The starting design is a helical minibinder of 81 residues that sits against an XRE family DNA-binding transcriptional regulator from Streptosporangiales. All structures here are predictions, and every effect on binding is computed from them rather than measured.

Target sequence: MKWNLRLAAANRGIWKASELQRMLAEHGLVISAGKMSGLWSGEPASIKLDDLNIICAVLGCGVDELLIPQPEKVQRVNERQDLPAAASASSTVTPRRKDGRTLPPA

Starting binder sequence: SSKREIVARIKEIVRREASEERAAQEVIRLLRQVLRNGASAEDLKEILEILMDAIDSGEEDRLERVLRQPSFIRFIRSALQ

Predicted starting complex, target first:
């Protein structure tokens, strides 16, 4: 899941965390500078639905602009992220047989 | 990386242009050229995130003013849809 807050804010001409923090506070979401920095520069591990609703209201956006799914990064429990390298190691054998198959001309 | 080179060119445009609106137009022209040369919407997003990191550091007040120009905001909305 990608957290897209900064780009959603940039689309509304908001380029600073402190500016968004003030706007959120005006709409009832009061958070510390440290929490604001984590939302702005990082990816929060979780977000409250009520807070998300206020962020959407302040920016005038849907959740689909803030939360971008990355289902391709979700792996099955038994797979390692580097597993495809082992599969590619077996590809050193040429697929053609010169003694048993005719190669097409270029 | 080529994205950091594009950011460096943007910072130079912002520094050299006397008008913030002209700087915004020159940045738009550069980014349109980058997109025409095969950059993806994702490449543009990464460039914008590097620019926002520079603004967060507090070193780039003029850069922020240029990127706040209405013409630039319209460009971003169109390009990132």
């Amino acid at each position: 899941m990608k957290w897209n807050l900064r780009l959603a804010a940039a689309n509304r001409g908001i380029w600073k965390a402190s500016e968004l923090q003030r706007m959120l506070a005006e709409h009832g979401l009061v958070i510390s500078a440290g929490k604001m920095s984590g939302l702005w520069s990082g990816e929060p591990a979780s977000i409250k639905l009520d807070d998300l609703n206020i962020i959407c209201a302040v920016l005038g956006c849907g959740v689909d602009e803030l939360l971008i799914p990355q289902p391709e990064k979700v792996q099955r429990v038994n797979e390692r992220q580097d597993l495809p390298a082992a599969a590619s190691a077996s590809s050193t054998v040429t697929p053609r047989r010169k003694d048993g198959r005719t190669l097409p001309p270029a | 990386s080529s994205k950091r080179e594009i950011v460096a060119r943007i910072k130079e445009i912002v520094r050299r242009e006397a008008s913030e609106e002209r700087a915004a137009q020159e940045v738009i022209r550069l980014l349109r050229q980058v997109l025409r040369n095969g950059a993806s919407a994702e490449d543009l997003k990464e460039i914008l995130e590097i620019l926002m990191d520079a603004i967060d550091s507090g070193e780039e007040d003029r850069l922020e003013r240029v990127l706040r120009q209405p013409s630039f905001i319209r460009f971003i909305r169109s390009a990132l849809q």

Binder helices 3, 4 and 5 gather around Trp15, a loop residue of the target, and touch it through Leu48, Met52, Ile55, Leu67, Phe72 and Ile73. Helix 3 also lies against target Arg6, Leu7, Ala10 and Trp40. Around this largely nonpolar centre, salt bridges join binder Asp53 to target Arg6, binder Glu64 to target Lys16, and binder Arg68 to target Glu19.

## Variant 1: D56L

Q: What happens when D56L replaces an acid on binder helix 3 with a nonpolar leucine?

A: The edit is expected to hurt. Binder Asp56 hydrogen-bonds to target Trp40, which a leucine side chain cannot do. The variant has no reliable docked arrangement, so the lost bond is only a plausible cause. The starting design remains the running best.

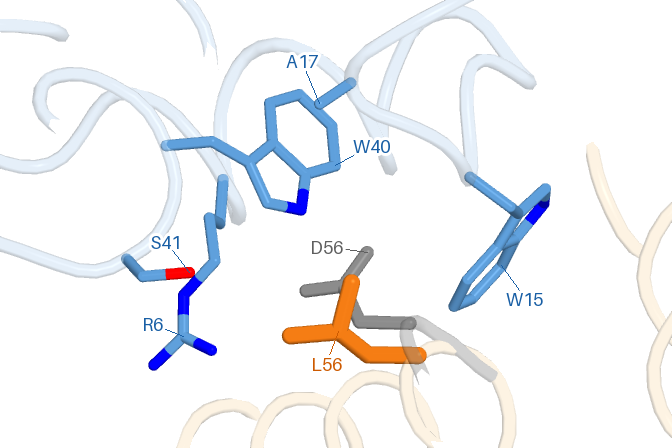
D56L near target Arg6, Trp15, Ala17 and Trp40, with the old side chain gray, the new one orange and target residues blue. The close-ups each come from a single predicted structure, whose polar contacts are dashed; only those that persist from model to model count as bonds in the text.

## Variant 2: I76S

Q: How does I76S, a small polar side chain on helix 5, fare?

A: It is predicted to be harmful and is dropped. Binder Ile76 only grazes target Asn11, yet with serine the binder's placement becomes uncertain. So light a contact does not explain this; perhaps isoleucine also supports the binder's own fold.

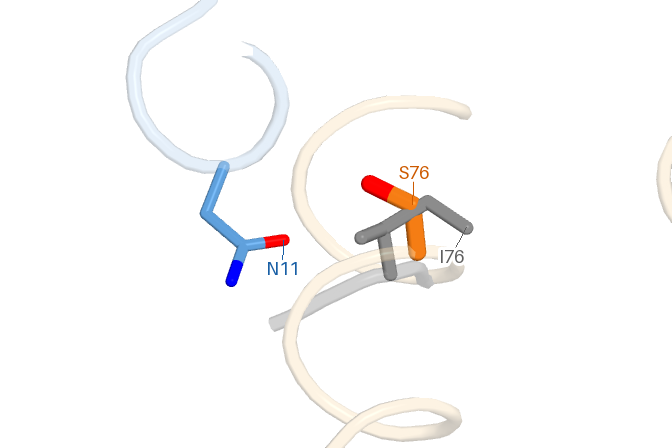
I76S beside target Asn11.

## Variant 3: D56N

Q: What about D56N, which turns the helix 3 acid into a neutral amide?

A: This is expected to help greatly, and the variant becomes the running best. Binder Asn56 trades the bond to target Trp40 for hydrogen bonds to the backbone of target Trp15 and Ala17, and rests against target Lys16. An amide can donate as well as accept hydrogen bonds, which probably suits this backbone.

Elsewhere, salt bridges form from binder Glu49 to target Arg6 and from binder Asp61 to target Lys16. Binder Ile76 reaches target Ala10, while binder Ile73 leaves target Trp15.

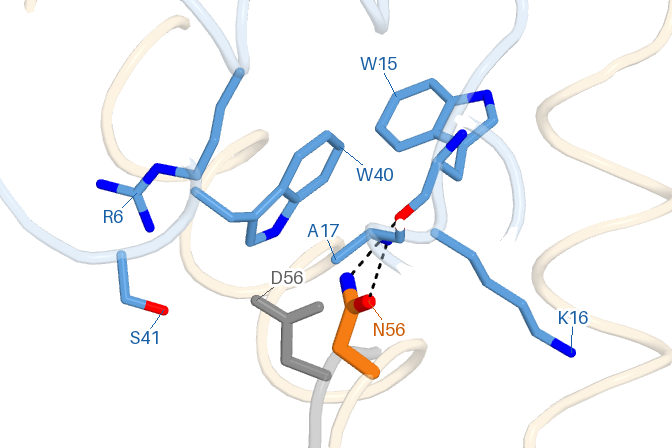
D56N with target Trp15, Lys16, Ala17 and Trp40.

## Variant 4: I73Y

Q: What does I73Y do by placing an aromatic ring on helix 5?

A: It is predicted to be harmful and is not kept. Binder Ile73 touches target Gly13; tyrosine keeps that contact, adds target Arg12 and hydrogen-bonds to the backbone of target Asn11. However, binder Asp61 loses its salt bridge, and binder Leu67 its backbone hydrogen bond to target Trp15. These losses may outweigh the packing gained here and elsewhere.

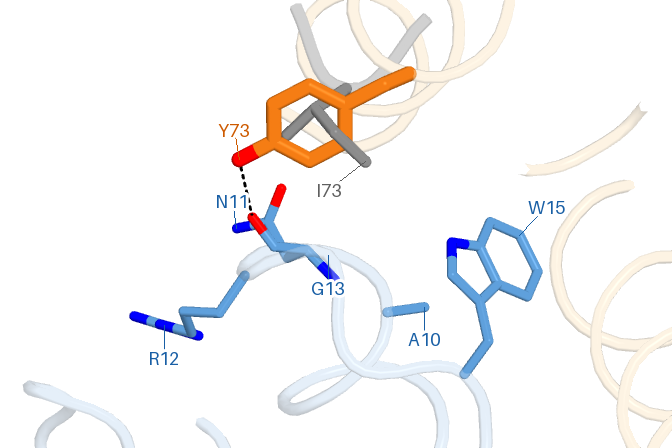
I73Y alongside target Asn11, Arg12 and Gly13.

## Variant 5: M52W

Q: How does helix 3 take M52W, a flexible chain exchanged for a broad ring?

A: The exchange is expected to hurt badly, so methionine stays. Binder Met52 nestles among target Arg6, Ala10, Trp15 and Trp40. Tryptophan picks up target Leu7 but loses Trp40, and binder Asp53 loses its salt bridge to target Arg6. The rigid ring probably fits poorly and displaces its neighbours.

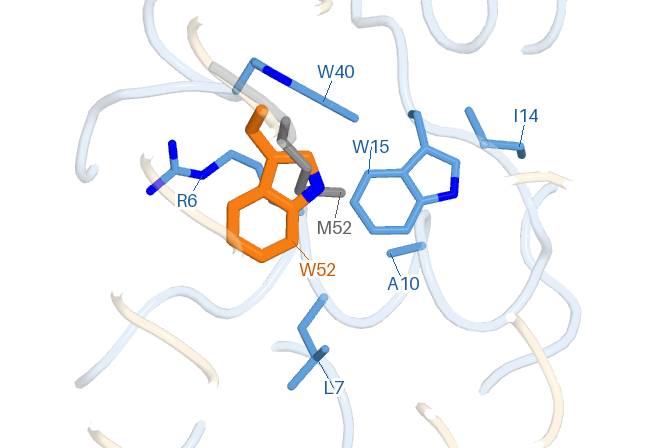
M52W among target Arg6, Leu7, Ala10, Trp15 and Trp40.

## Variant 6: L67W

Q: And a tryptophan on helix 4, through L67W?

A: This is predicted to be very harmful and is discarded. Binder Leu67 holds target Trp15 through both packing and a backbone hydrogen bond. No trustworthy complex emerges with tryptophan, possibly because the space beside the target's ring cannot take so much bulk.

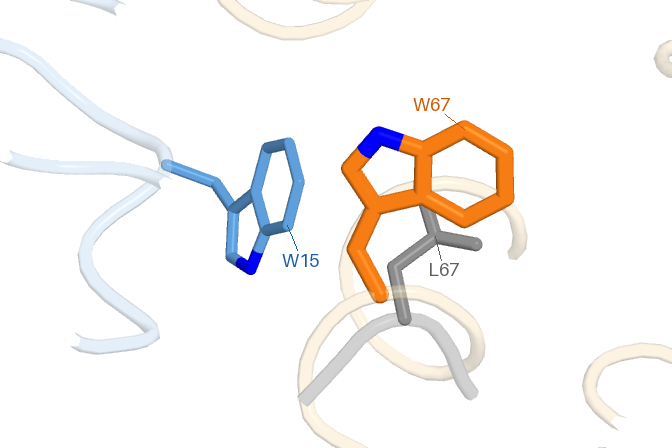
L67W next to target Trp15.

## Variant 7: K45R/N56M

Q: What follows from K45R/N56M, which swaps one base for another and an amide for methionine, both on helix 3?

A: The pair is expected to hurt severely, and neither edit is kept. In the running best, binder Lys45 touches target Leu7 and binder Asn56 bonds to the target backbone. The variant cannot be placed with confidence. Methionine's inability to make those bonds is a reasonable suspect, but this pair alone cannot separate the edits.

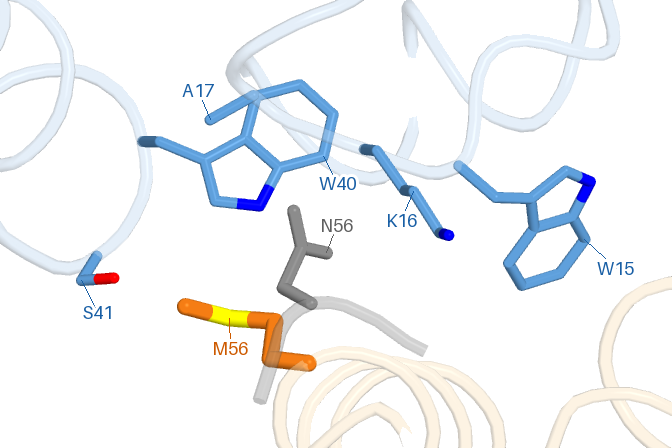
N56M near target Trp15, Lys16, Ala17 and Trp40.

## Variant 8: M52D/I76N

Q: What if M52D/I76N makes positions on helices 3 and 5 polar?

A: The combination is predicted to be very harmful and is set aside. Binder Met52 and Ile76 both contact target Ala10 and Trp15, and their replacements yield no dependable binding geometry. Shielding an acid and an amide from water against that nonpolar surface is probably costly, though each edit's share is unknown.

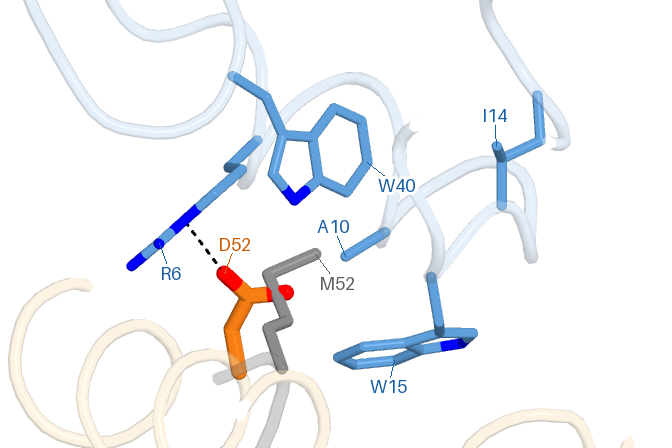
M52D among target Arg6, Ala10, Trp15 and Trp40.

## Variant 9: D53E

Q: Does lengthening a helix 3 acid with D53E matter?

A: It is predicted to be harmless but brings no gain, so the running best stands. Binder Asp53 forms a salt bridge with target Arg6, whereas Glu53 finds no lasting partner. The bridge seems dispensable here, perhaps because binder Glu49 also pairs with that arginine.

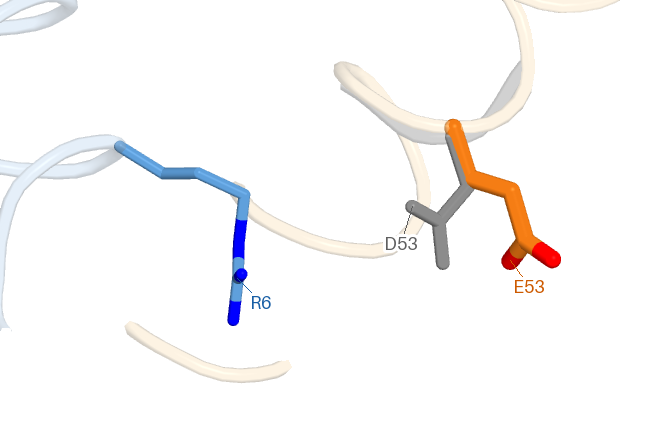
D53E beside target Arg6.

## Variant 10: I73L

Q: What comes of I73L, which moves a side-chain branch on helix 5?

A: It is expected to make little difference and is not adopted. The binder residue shifts from target Gly13 to target Asn11 and Arg12. Some contacts elsewhere fall away, including the backbone bond from binder Leu67 to target Trp15, so losing that bond is unlikely to explain the tyrosine result by itself.

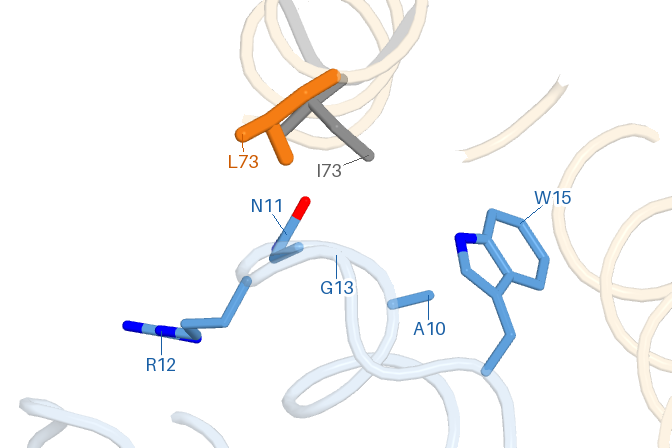
I73L with target Asn11, Arg12 and Gly13.

## Variant 11: R68K

Q: How does R68K, one positive residue for another on helix 4, turn out?

A: It is predicted to be helpful and joins D56N in the running best. Like arginine, binder Lys68 hydrogen-bonds to the backbone of target Gly13 and forms a salt bridge with target Glu19. The only contact change is that binder Met52 leaves target Trp40, so the contacts do not explain the gain.

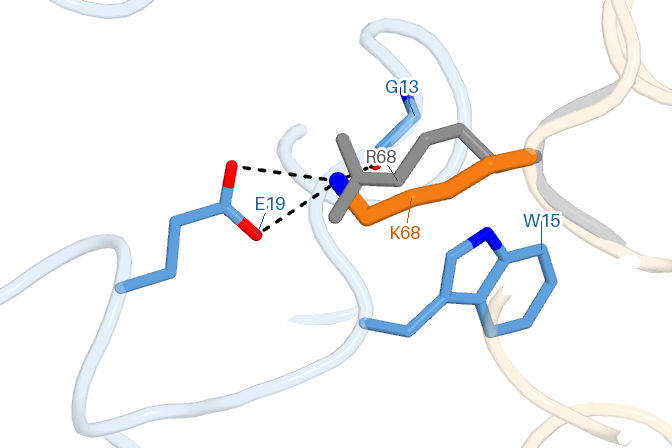
R68K near target Gly13, Trp15 and Glu19.

## Variant 12: L67V

Q: What happens when L67V shortens a side chain on helix 4?

A: The edit is expected to hurt, and leucine stays. Binder Val67 still touches target Trp15 but lacks the backbone hydrogen bond. Binder Lys68 loses its bond to target Gly13, and binder Asp61 its bridge to target Lys16. Although binder Glu42 gains a bridge to target Lys2, valine seems to seat helix 4 less well against the target loop.

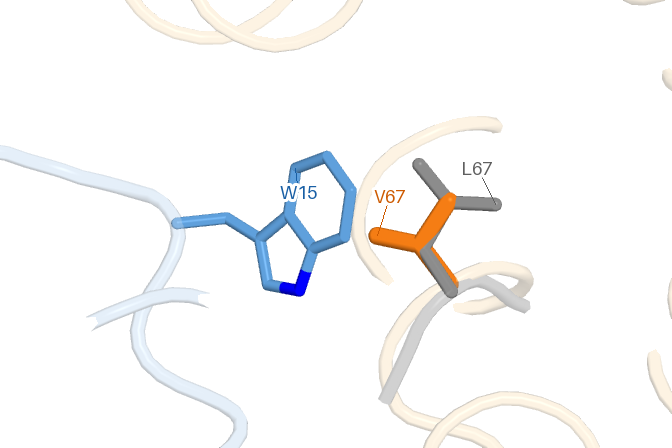
L67V beside target Trp15.

## Variant 13: Q33R

Q: What does adding a positive charge to helix 2 with Q33R do?

A: It is predicted to be harmless, without benefit, and is not carried forward. Neither glutamine nor arginine makes a persistent contact with the target, which probably explains the indifference.

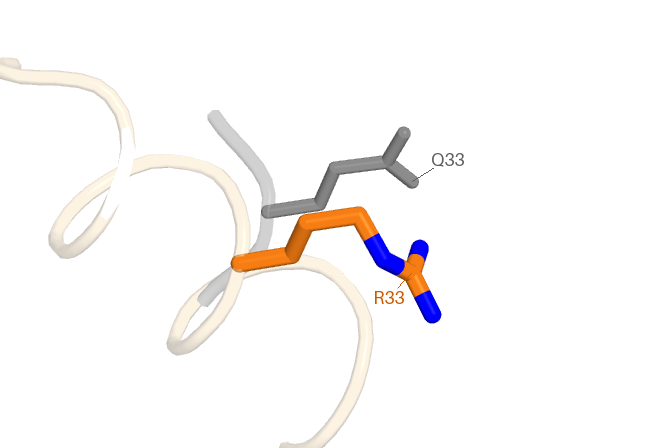
Q33R, with no target residue close enough to be drawn.

## Variant 14: E49L/E59G

Q: How does the binder fare when E49L/E59G removes acids from helix 3 and the following loop?

A: Together the edits are expected to help, and both enter the running best. Binder Leu49 gives up the salt bridge to target Arg6 but still lies against that residue and adds target Leu7. Binder Met52 regains target Trp40. Binder position 59 has no stable target contact before or after. Leucine may suit the nonpolar patch, or glycine may ease the loop's turn; neither edit is tested alone.

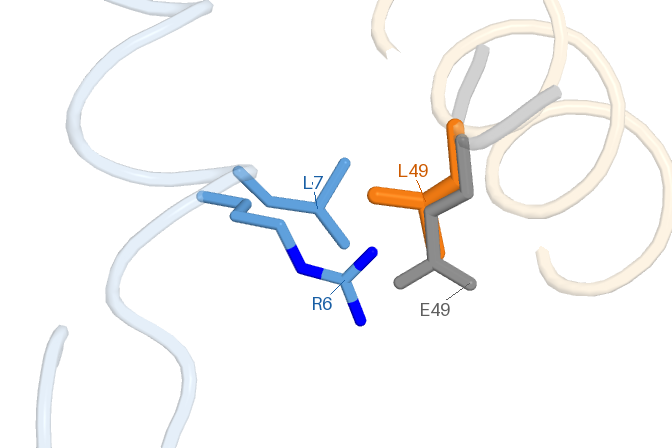
E49L with target Arg6 and Leu7.

## Variant 15: K45R

Q: What does K45R on helix 3 do by itself?

A: It is expected neither to help nor to hurt, so lysine remains. Either binder side chain leans on target Leu7, presumably through its hydrocarbon stretch. This points to N56M as the likelier problem in the earlier pair, although the surrounding design has since changed.

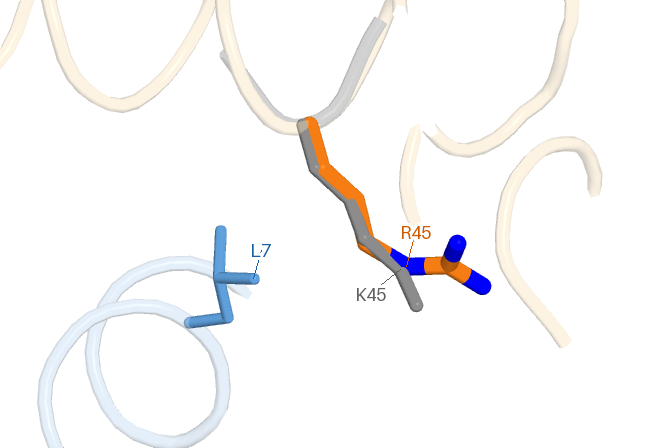
K45R next to target Leu7.

## Variant 16: R77H

Q: What about R77H, a shorter and mostly neutral residue on helix 5?

A: The edit is predicted to be harmless, and the running best is unchanged. Binder Arg77 rests on target Asn11 and bonds to its backbone, but sits near the like charge of target Arg12. Histidine only brushes target Asn11. Reduced repulsion may offset the lost contact.

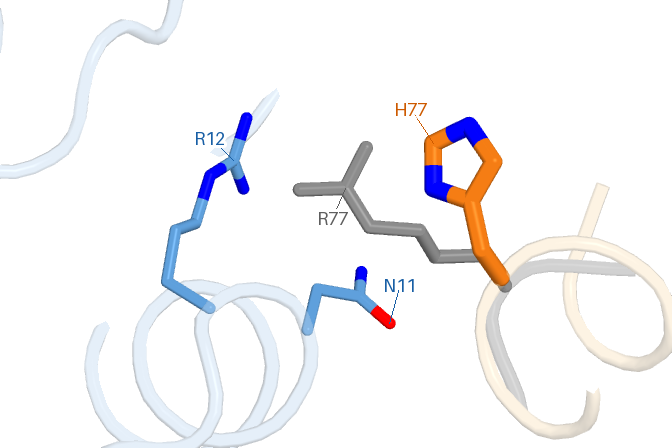
R77H near target Asn11 and Arg12.

## Variant 17: M52Y/I76V

Q: What results from M52Y/I76V, with a larger residue on helix 3 and a smaller one on helix 5?

A: The pair is expected to hurt greatly and is dropped. Binder Tyr52 keeps target Arg6, Trp15 and Trp40, even hydrogen-bonding to the last, but loses Ala10. Binder Val76 touches target Asn11 instead of Ala10 and Trp15. Uncovering the alanine may be the cost, though neither edit can be blamed alone.

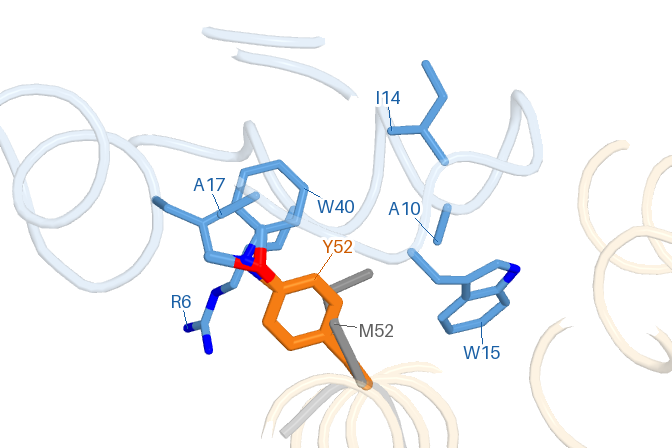
M52Y among target Arg6, Ala10, Trp15 and Trp40.

## Variant 18: M52R

Q: How does M52R, still flexible but now charged, do on helix 3?

A: It is predicted to be very harmful and is not kept. Binder Arg52 retains most of methionine's partners and bonds to the backbone of target Trp40, but loses target Ala10 and brings positive charge near target Arg6. Binder Ile76 also leaves that alanine, and binder Asn56 loses its bond to target Trp15. Repulsion and poorer packing probably both contribute.

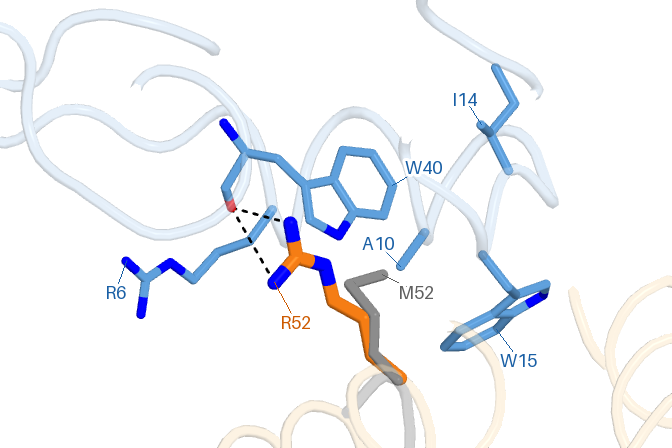
M52R with target Arg6, Ala10, Trp15 and Trp40.

## What the target wants

The best design overall carries E49L/D56N/E59G/R68K and is predicted to bind far better than the start, with a confidently modelled interface.

Final binder sequence: SSKREIVARIKEIVRREASEERAAQEVIRLLRQVLRNGASAEDLKEILLILMDAINSGGEDRLERVLKQPSFIRFIRSALQ

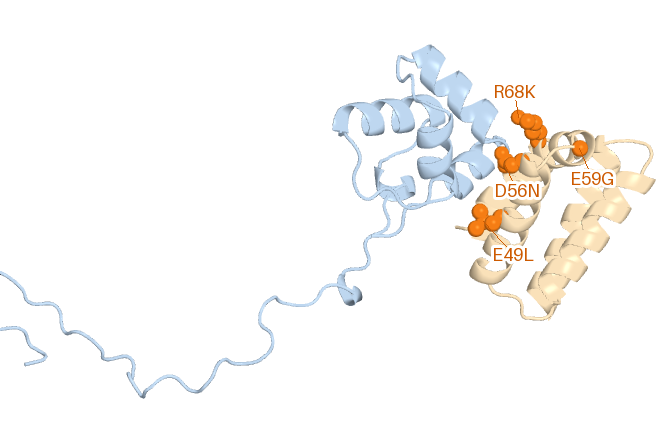
The whole final complex, with the target pale blue, the binder pale orange and side chains that differ from the start as orange spheres.

The predictions favour a nonpolar cradle for target Trp15 and Ala10, built from binder Met52, Ile55, Leu67, Phe72 and Ile76. Binder position 52 appears to need a flexible, uncharged chain, since every variant with a ring or charge there fares far worse, though some include another edit. Leucine is preferred at 67 over both tryptophan and valine, and isoleucine at 76 over serine.

Around that centre, the predictions favour an amide at binder position 56 to bond with the target backbone, and lysine at 68 facing target Gly13 and Glu19. They also favour leucine at 49, against target Arg6 and Leu7, together with glycine at 59. Binder Asp61 and Glu64 pair with target Lys16 but are untested, while binder positions 33, 45, 53 and 77 tolerate the single edits tried.

The models disfavour added bulk or polarity in the cradle, a nonpolar side chain at binder position 56, and tyrosine at 73. Against this target, a new hydrogen bond is not expected to pay if it comes with disturbed central packing.